Scientist: The target is a helix-turn-helix domain protein from Corynebacterium, with this sequence: MDLEQRIDALERRLAALEAQQPSLENGIISFQGDVLLEGRAYQYAWTRPADHLTGDAFFESLERVSALAHPIRHAILARLLEGPASVNDLVDSGISSSGTAYHHLSALQSAGWVRKIHGTFEIPPARVIPLLTIIAASEDNT

The starting minibinder is: MFEITREEAFELAKEFLSKGYKVSLERDPKGHVYLKAEGETFFMELLLSDVEGIDPDEFMEEAENQ

Co-folded model of the target and the binder:
Amino acid sequence: MDLEQRIDALERRLAALEAQQPSLENGIISFQGDVLLEGRAYQYAWTRPADHLTGDAFFESLERVSALAHPIRHAILARLLEGPASVNDLVDSGISSSGTAYHHLSALQSAGWVRKIHGTFEIPPARVIPLLTIIAASEDNT
Amino acid sequence: MFEITREEAFELAKEFLSKGYKVSLERDPKGHVYLKAEGETFFMELLLSDVEGIDPDEFMEEAENQ
Repeated sequence: MDLEQRIDALERRLAALEAQQPSLENGIISFQGDVLLEGRAYQYAWTRPADHLTGDAFFESLERVSALAHPIRHAILARLLEGPASVNDLVDSGISSSGTAYHHLSALQSAGWVRKIHGTFEIPPARVIPLLTIIAASEDNT
Repeated sequence: MFEITREEAFELAKEFLSKGYKVSLERDPKGHVYLKAEGETFFMELLLSDVEGIDPDEFMEEAENQ
């Protein structure tokens, strides 16, 4: 094998090894937030290759996203952005009856949007900016 | 650009550790590498642009020794 043939062979082997490198050719999706809500500062940054979202993650998000699609659940989450609340707090705010509130809180909790702490409910801190990002991305004509 | 270089990730890892955050370098099944940091209301997941030859355990050990 002469020198040119050896170089060609090495280039083919290198190309095969480099094909194991992750690719960013389809771009990146990122979101971030730096917000102050009721005196608490939240910071969040999230970056992924775009093909992360168009693959398995796309379908894995269905239950979490669909849990948001209800007017009472929106009202509950809007109230929880102001701070933790008990079921009685939600009833007193006029959001729903207590039975209805328990039903919707259970659904939100199952989807990871709400957690129960010491007899109250809150949005987990890690979910605040992702929630607001979903709301922002759903805006039309912006 | 929203991805960070290995050098930027190392400096950020040291900064986040100095602030008391939980910090890790993680590789996903496709080989992408992320610097992750977590505090009570602080959450970062930053994609690295250059990952060839990176060893997450060695990266974190070196950052923790600063």

Colleague: All structures and binding effects here are model predictions, so experiments might show something different.

Scientist: The first round changes the binder's Phe2 to Arg, in a loop, and Phe43 to Asp, on strand 3. What happens?

Colleague: Predicted affinity falls sharply, and no reliable bound arrangement emerges. Phe2 originally rests against target Ser30. Phe43 pairs its backbone with target Gln43 and Ala45 and nestles against Tyr44, Pro125 and Ala126. A carboxylate probably suits that largely nonpolar patch poorly, though either change could be responsible. The starting design remains our template, the best so far.

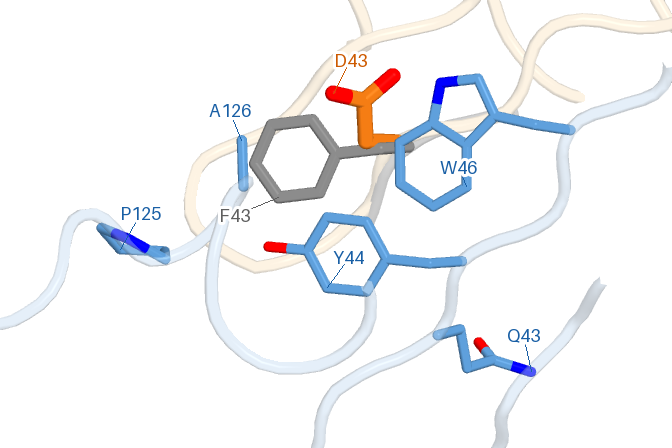
Binder Phe43 to Asp, with the old side chain gray, the new one orange, and target Gln43, Tyr44, Trp46, Pro125 and Ala126 blue. Here and below, any dashes link polar atoms that lie close in one sampled model; the text goes by what most predictions agree on, which may be fewer bonds.

Scientist: What about Glu3 to Phe and Lys30 to Ile, both in loops, with Tyr34 to Gln on strand 2?

Colleague: Computed binding goes far down, and the binder's placement becomes uncertain. In the template, Glu3 meets target Ile28, Lys30 grazes target Pro22 and Asp51, and Tyr34 lies against target Arg48. Aromatic rings offer arginine a broad face, so losing that tyrosine may contribute. We keep none of these.

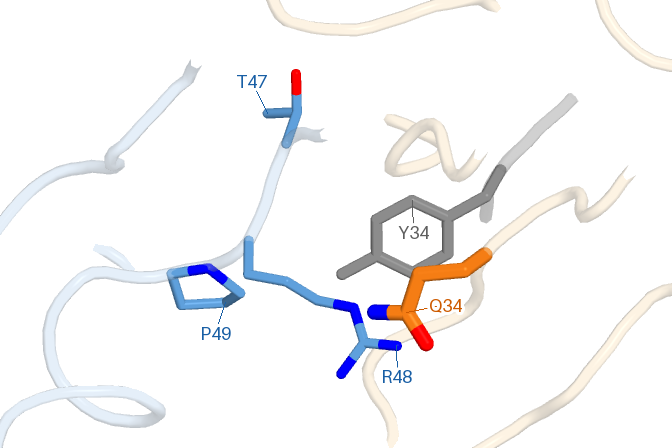
Binder Tyr34 to Gln, beside target Thr47, Arg48 and Pro49.

Scientist: And Glu45 to Asp on strand 3, with Glu64 to Lys on helix 2?

Colleague: Predicted affinity rises, and both changes enter the template. Like glutamate, Asp45 makes backbone hydrogen bonds to target Ala45 and Thr47, touches Trp46 and forms a salt bridge with Arg48. Binder Leu46 now reaches target Ala45 too. The shorter acid may let the strands sit more snugly, but Lys64, though it has no lasting contact, could act through overall charge.

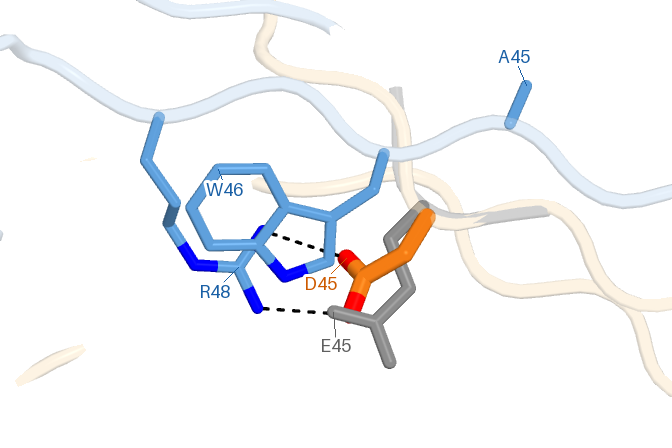
Binder Glu45 to Asp, with target Ala45, Trp46 and Arg48.

Scientist: How do Lys19 to Glu on helix 1 and His32 to Tyr on strand 2 fare?

Colleague: They are expected to reduce affinity, so the template stands. Tyr32 keeps histidine's contacts with target Pro22, Leu24 and Pro49 and adds a hydrogen bond to the Ser23 backbone. However, binder Ser49 and Val51 lose backbone hydrogen bonds to target Gln21, and binder Leu46 leaves target Ala45. Those losses may outweigh the gain. Position 19 has no persistent contact either way.

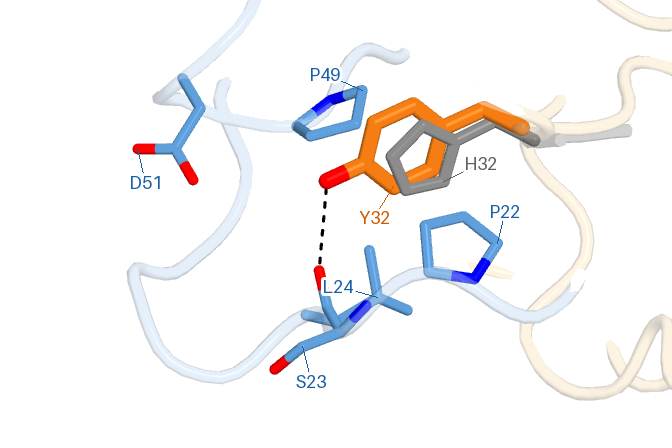
Binder His32 to Tyr, among target Pro22, Ser23, Leu24, Pro49 and Asp51.

Scientist: Suppose His32 to Tyr comes with Lys30 to Asn and Asp45 to Glu.

Colleague: That set is predicted to diminish binding greatly and is dropped. Tyr32 again bonds to target Ser23, while Asn30 loses lysine's faint contact with target Asp51. Binder Val51 lets go of target Gln21 and Pro22. Glu45 keeps the same partners, but binder Leu46 loses target Ala45, consistent with the longer acid fitting less well.

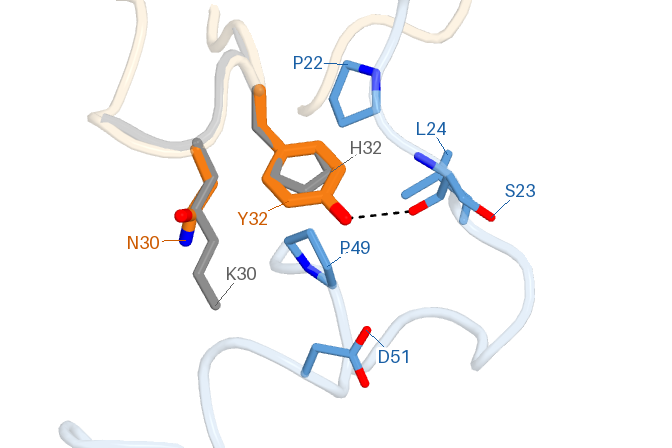
Binder His32 to Tyr and Lys30 to Asn, near target Pro22, Ser23, Leu24, Pro49 and Asp51.

Scientist: And His32 to Tyr with Phe16 to Ser on helix 1?

Colleague: Computed binding stays about level, and the template is unchanged. Position 16 has no regular target partner. The bond from Tyr32 to target Ser23 returns and binder Leu46 gains target Trp46, but the bonds to target Gln21 disappear, as does binder Met44's contact with target Ala45. Gains and losses may cancel.

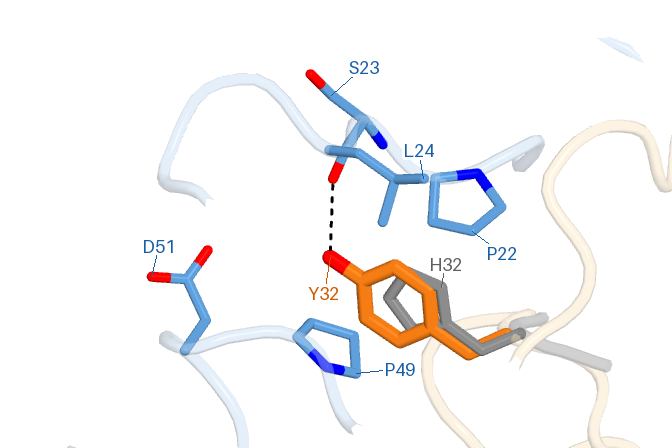
Binder His32 to Tyr, with target Pro22, Ser23, Leu24, Pro49 and Asp51.

Scientist: This round has Phe2 to Met, plus Phe43 to Asp and Leu47 to Lys on strand 3.

Colleague: Predicted affinity falls steeply, with no dependable complex, so nothing carries forward. In the template, Phe2 contacts target Ile28, Ser30 and Thr47, while Leu47 sits against target Ile28, Thr47 and Pro49. Replacing both Phe43 and Leu47 puts charges where nonpolar surfaces meet, and stripping water from those charges is probably costly.

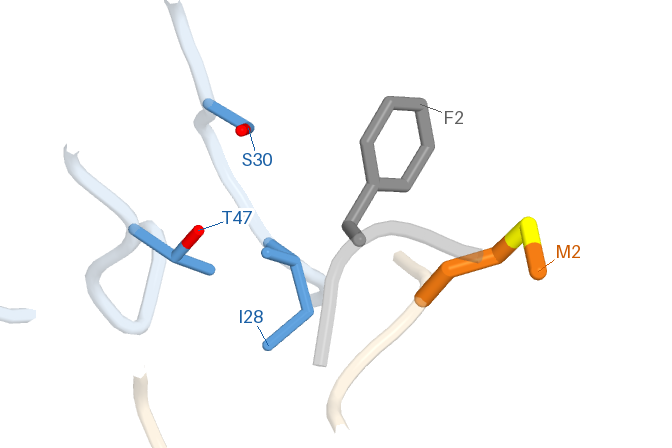
Binder Phe2 to Met, laid onto the earlier design's pose, with target Ile28, Ser30 and Thr47.

Scientist: What comes of Glu3 to Arg, with Phe42 to Leu on strand 3?

Colleague: Computed binding goes down, and we retain the template. Arg3 touches target Leu24 instead of Ile28. Leu42 still meets target Gln43, though with a smaller side chain, and binder Leu46 loses target Ala45. Either change might loosen the fit.

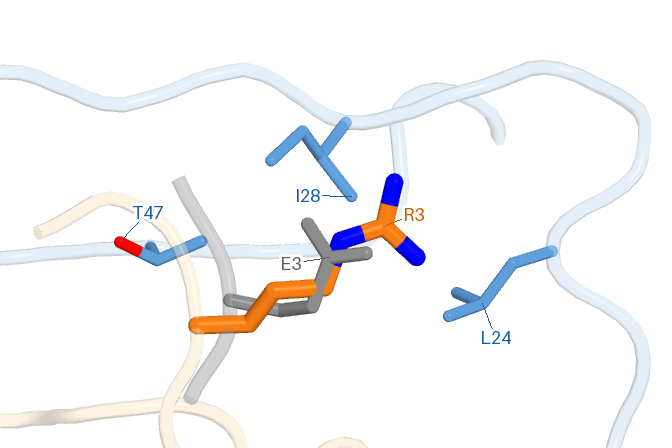
Binder Glu3 to Arg, near target Leu24, Ile28 and Thr47.

Scientist: What about Glu3 to Ala, Arg6 to Lys on helix 1, and Tyr21 to Lys in a loop?

Colleague: Together they are expected to enhance affinity, and all three join the template. Ala3 only brushes target Ile28 and Thr47, while binder Leu47 gains contact with target Arg48. Removing an acid from beside a nonpolar residue may help. Positions 6 and 21 make no sustained contact before or after, but their contribution cannot be separated out.

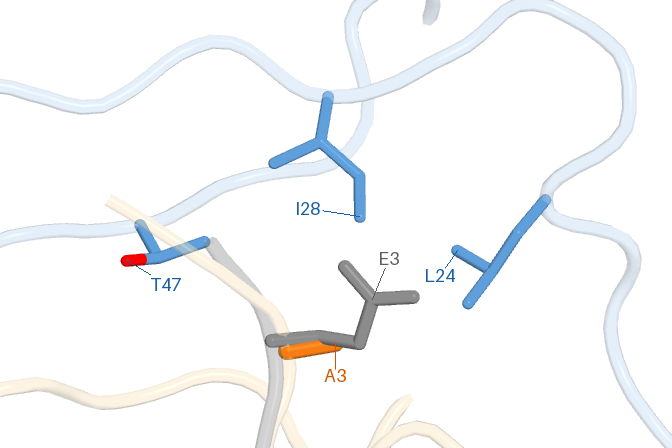
Binder Glu3 to Ala, near target Leu24, Ile28 and Thr47.

Scientist: Next come loop changes: Glu40 to Leu, Thr41 to Asn and Val51 to Leu.

Colleague: Predicted affinity falls, so they are set aside. Leu40 loses glutamate's glancing contacts with target Arg40 and Pro125. Asn41 retains target Tyr42 and Gln43 but lacks threonine's hydrogen bond to the Ala41 backbone, which may secure that end of the strand pairing. Leu51 still meets target Pro22, while binder His32 loses target Leu24.

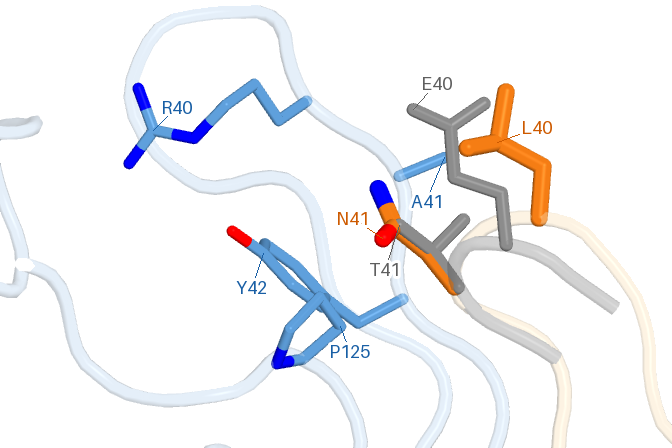
Binder Thr41 to Asn and Glu40 to Leu, with target Arg40, Ala41, Tyr42 and Pro125.

Scientist: How about Met1 to Ile at the chain's start, Ala3 to Tyr and Phe43 to Ile?

Colleague: These are predicted to diminish binding substantially, and the template holds. Ile43 preserves the backbone pairing and touches target Tyr44 and Ala126 but misses Pro125, suggesting that the ring's reach matters. Tyr3 settles against target Ile28, while binder Leu47 loses both that residue and target Arg48. Position 1 also gives up its backbone hydrogen bond to target Ser30.

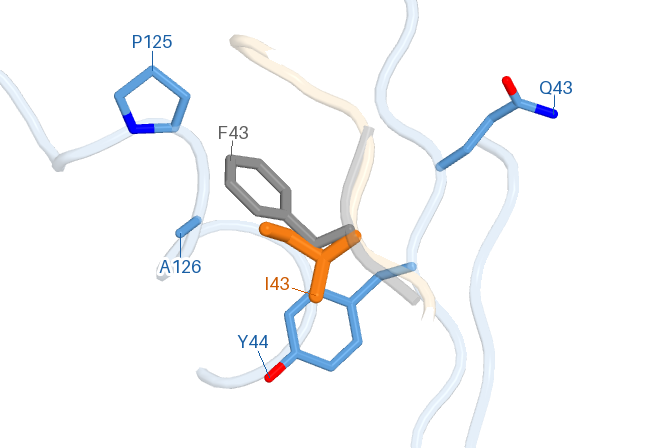
Binder Phe43 to Ile, beside target Gln43, Tyr44, Pro125 and Ala126.

Scientist: And His32 to Val with Asp45 to Glu?

Colleague: Computed binding goes down sharply, and neither is kept. The binder shifts, with Val32 retaining target Pro49 but losing Pro22 and Leu24. Valine seems too short to span them as histidine and tyrosine do. Glu45 keeps its salt bridge and also leans on target Arg48, yet binder Leu46 again loses target Ala45.

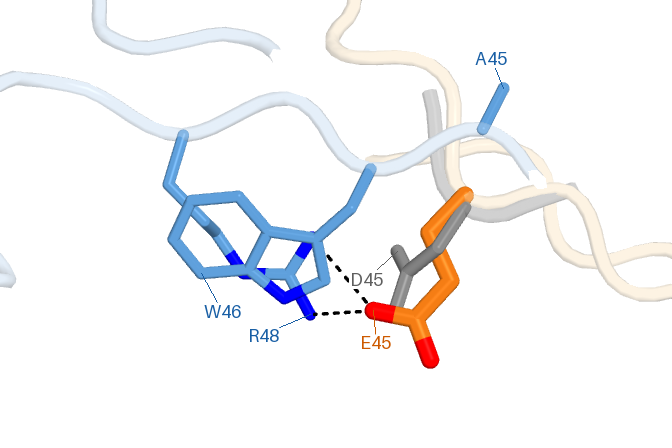
Binder Asp45 to Glu, with the old binder laid onto the new pose, beside target Ala45, Trp46 and Arg48.

Scientist: What do Gly31 to Ile and Tyr34 to Lys, both on strand 2, do?

Colleague: They are expected to reduce affinity greatly, leaving the template as it is. The binder moves: position 31 no longer skims target Pro22, position 34 leaves target Arg48, and His32 loses target Pro22 and Pro49. Lysine may be repelled by the arginine, which already has binder Lys36 nearby, and isoleucine may not tolerate a backbone shape that glycine allows.

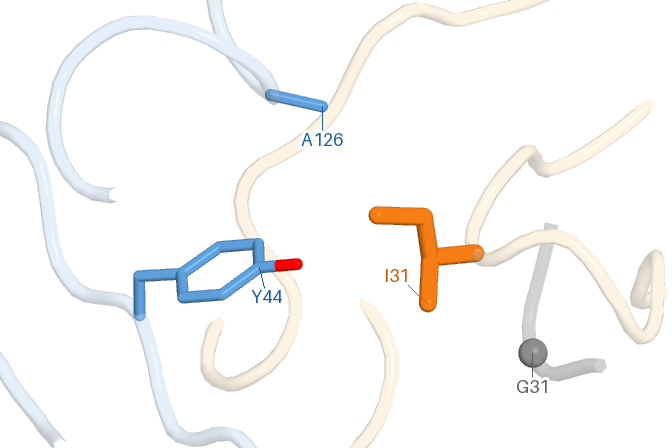
Binder Gly31 to Ile, with the old binder laid onto the new pose, and target Tyr44 and Ala126.

Scientist: Take Thr41 to Asp, Phe43 to Lys and Asp45 to Glu.

Colleague: Predicted affinity falls a long way, so none is adopted. The backbone pairing survives, but Asp41 loses the bond to target Ala41, Lys43 loses target Pro125 and Ala126, and Glu45 loses target Trp46. Binder Leu46 also parts from target Ala45. Pairing the strands appears insufficient without side chains that fit.

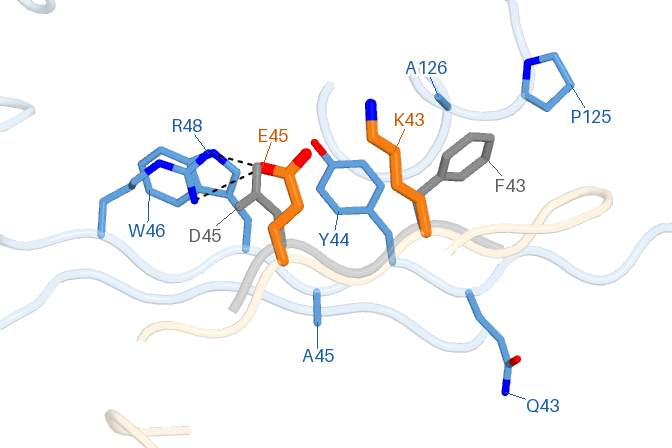
Binder Phe43 to Lys and Asp45 to Glu, with target Tyr44, Trp46, Arg48, Pro125 and Ala126.

Scientist: And Asp45 to Glu with Leu47 to Met?

Colleague: Computed binding goes down heavily, and the template stays. Met47 keeps leucine's target partners, Leu24, Ile28, Thr47, Arg48 and Pro49, and binder Met44 gains target Tyr44. But Glu45 loses target Trp46, and binder Leu46 loses target Ala45. That again casts suspicion on the longer acid, although holding flexible methionine still could also carry a cost.

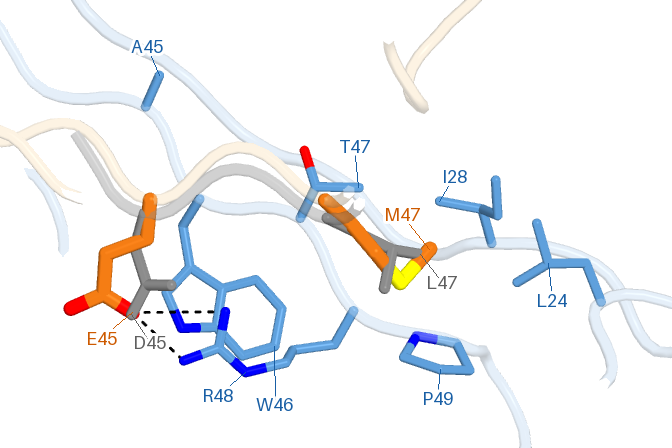
Binder Leu47 to Met and Asp45 to Glu, with target Leu24, Ile28 and Ala45 through Pro49.

Scientist: What happens with Phe2 to Leu and His32 to Tyr?

Colleague: Predicted affinity is essentially unchanged, so we keep the template. Phe2 now only grazes target Ser30 and Thr47, whereas Leu2 lies against Ile28 and Ser30 and makes a backbone hydrogen bond to Thr47. Tyr32 adds its bond to target Ser23. Perhaps offsetting this, binder Leu47 loses target Leu24 and binder Val51 loses target Pro22.

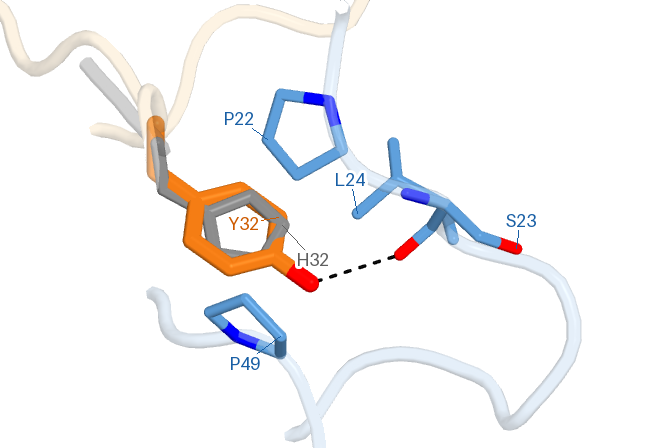
Binder His32 to Tyr, among target Pro22, Ser23, Leu24 and Pro49.

Scientist: How about Phe43 to Val and Val51 to Gln?

Colleague: The pair is predicted to diminish binding severely and is discarded. Like isoleucine, Val43 keeps the backbone pairing and target Tyr44 and Ala126 but falls short of Pro125, so being nonpolar seems not to be enough. Gln51 still touches target Pro22, while binder His32 loses target Leu24.

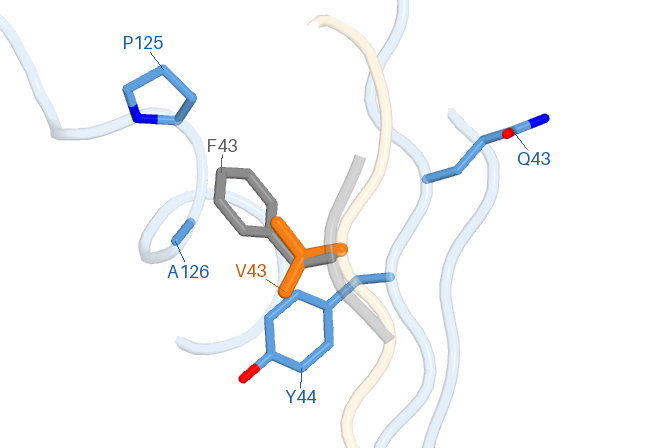
Binder Phe43 to Val, beside target Gln43, Tyr44, Pro125 and Ala126.

Scientist: And Leu47 to Phe, with Gly53 to Ser in a loop?

Colleague: Computed binding goes far down, so neither is retained. Phe47 still meets target Leu24, Ile28 and Pro49, but trades close packing against Thr47 and Arg48 for a backbone hydrogen bond to Thr47. Binder His32 loses target Leu24 and Pro49, and binder Val51 loses target Pro22, as though the larger ring crowds out its neighbors. Position 53 has no stable contact in either form.

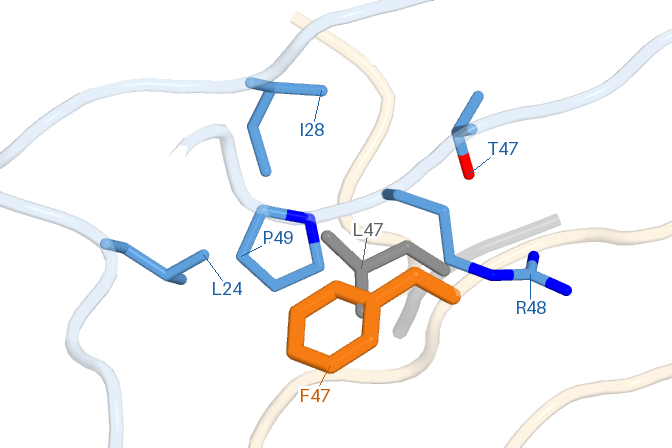
Binder Leu47 to Phe, with target Leu24, Ile28, Thr47, Arg48 and Pro49.

Scientist: Which design is best overall?

Colleague: The current template, carrying Glu3 to Ala, Arg6 to Lys, Tyr21 to Lys, Glu45 to Asp and Glu64 to Lys. Together these are predicted to boost binding greatly over the start, with a confidently modelled interface. Its sequence is: MFAITKEEAFELAKEFLSKGKKVSLERDPKGHVYLKAEGETFFMDLLLSDVEGIDPDEFMEEAKNQ

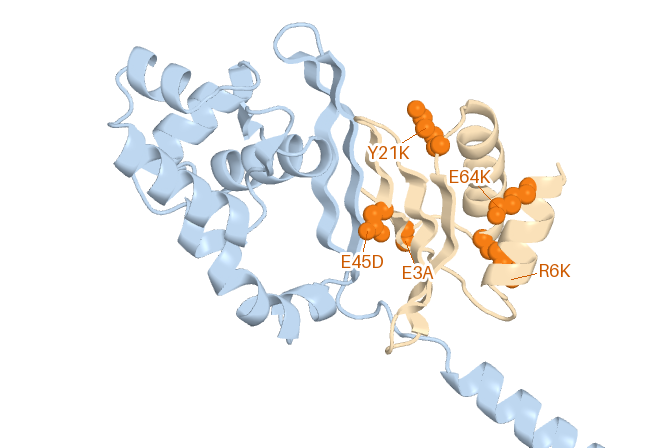
The whole final complex, with the target pale blue, the binder pale orange, and side chains that differ from the start as orange spheres.

Scientist: So what does this target want from a binder?

Colleague: The predictions favor a binder strand paired with the target backbone from Gln43 to Thr47, carrying closely fitted side chains. Since changes always come in groups, each preference is an inference. Binder position 43 favors phenylalanine, which spans target Tyr44, Pro125 and Ala126. Position 45 favors the short acid aspartate beside target Trp46 and Arg48, and position 47 a medium nonpolar leucine against target Leu24, Ile28 and Pro49.

Around that strand, they favor threonine at 41 to bond with target Ala41, a histidine or tyrosine ring at 32 across target Pro22, Leu24 and Pro49, tyrosine at 34 against target Arg48, and perhaps a small residue at 3. They disfavor charged or short branched residues at 43, glutamate at 45, charge or extra bulk at 47, valine at 32 and lysine at 34. A new contact seems to offer little when established ones are lost along with it.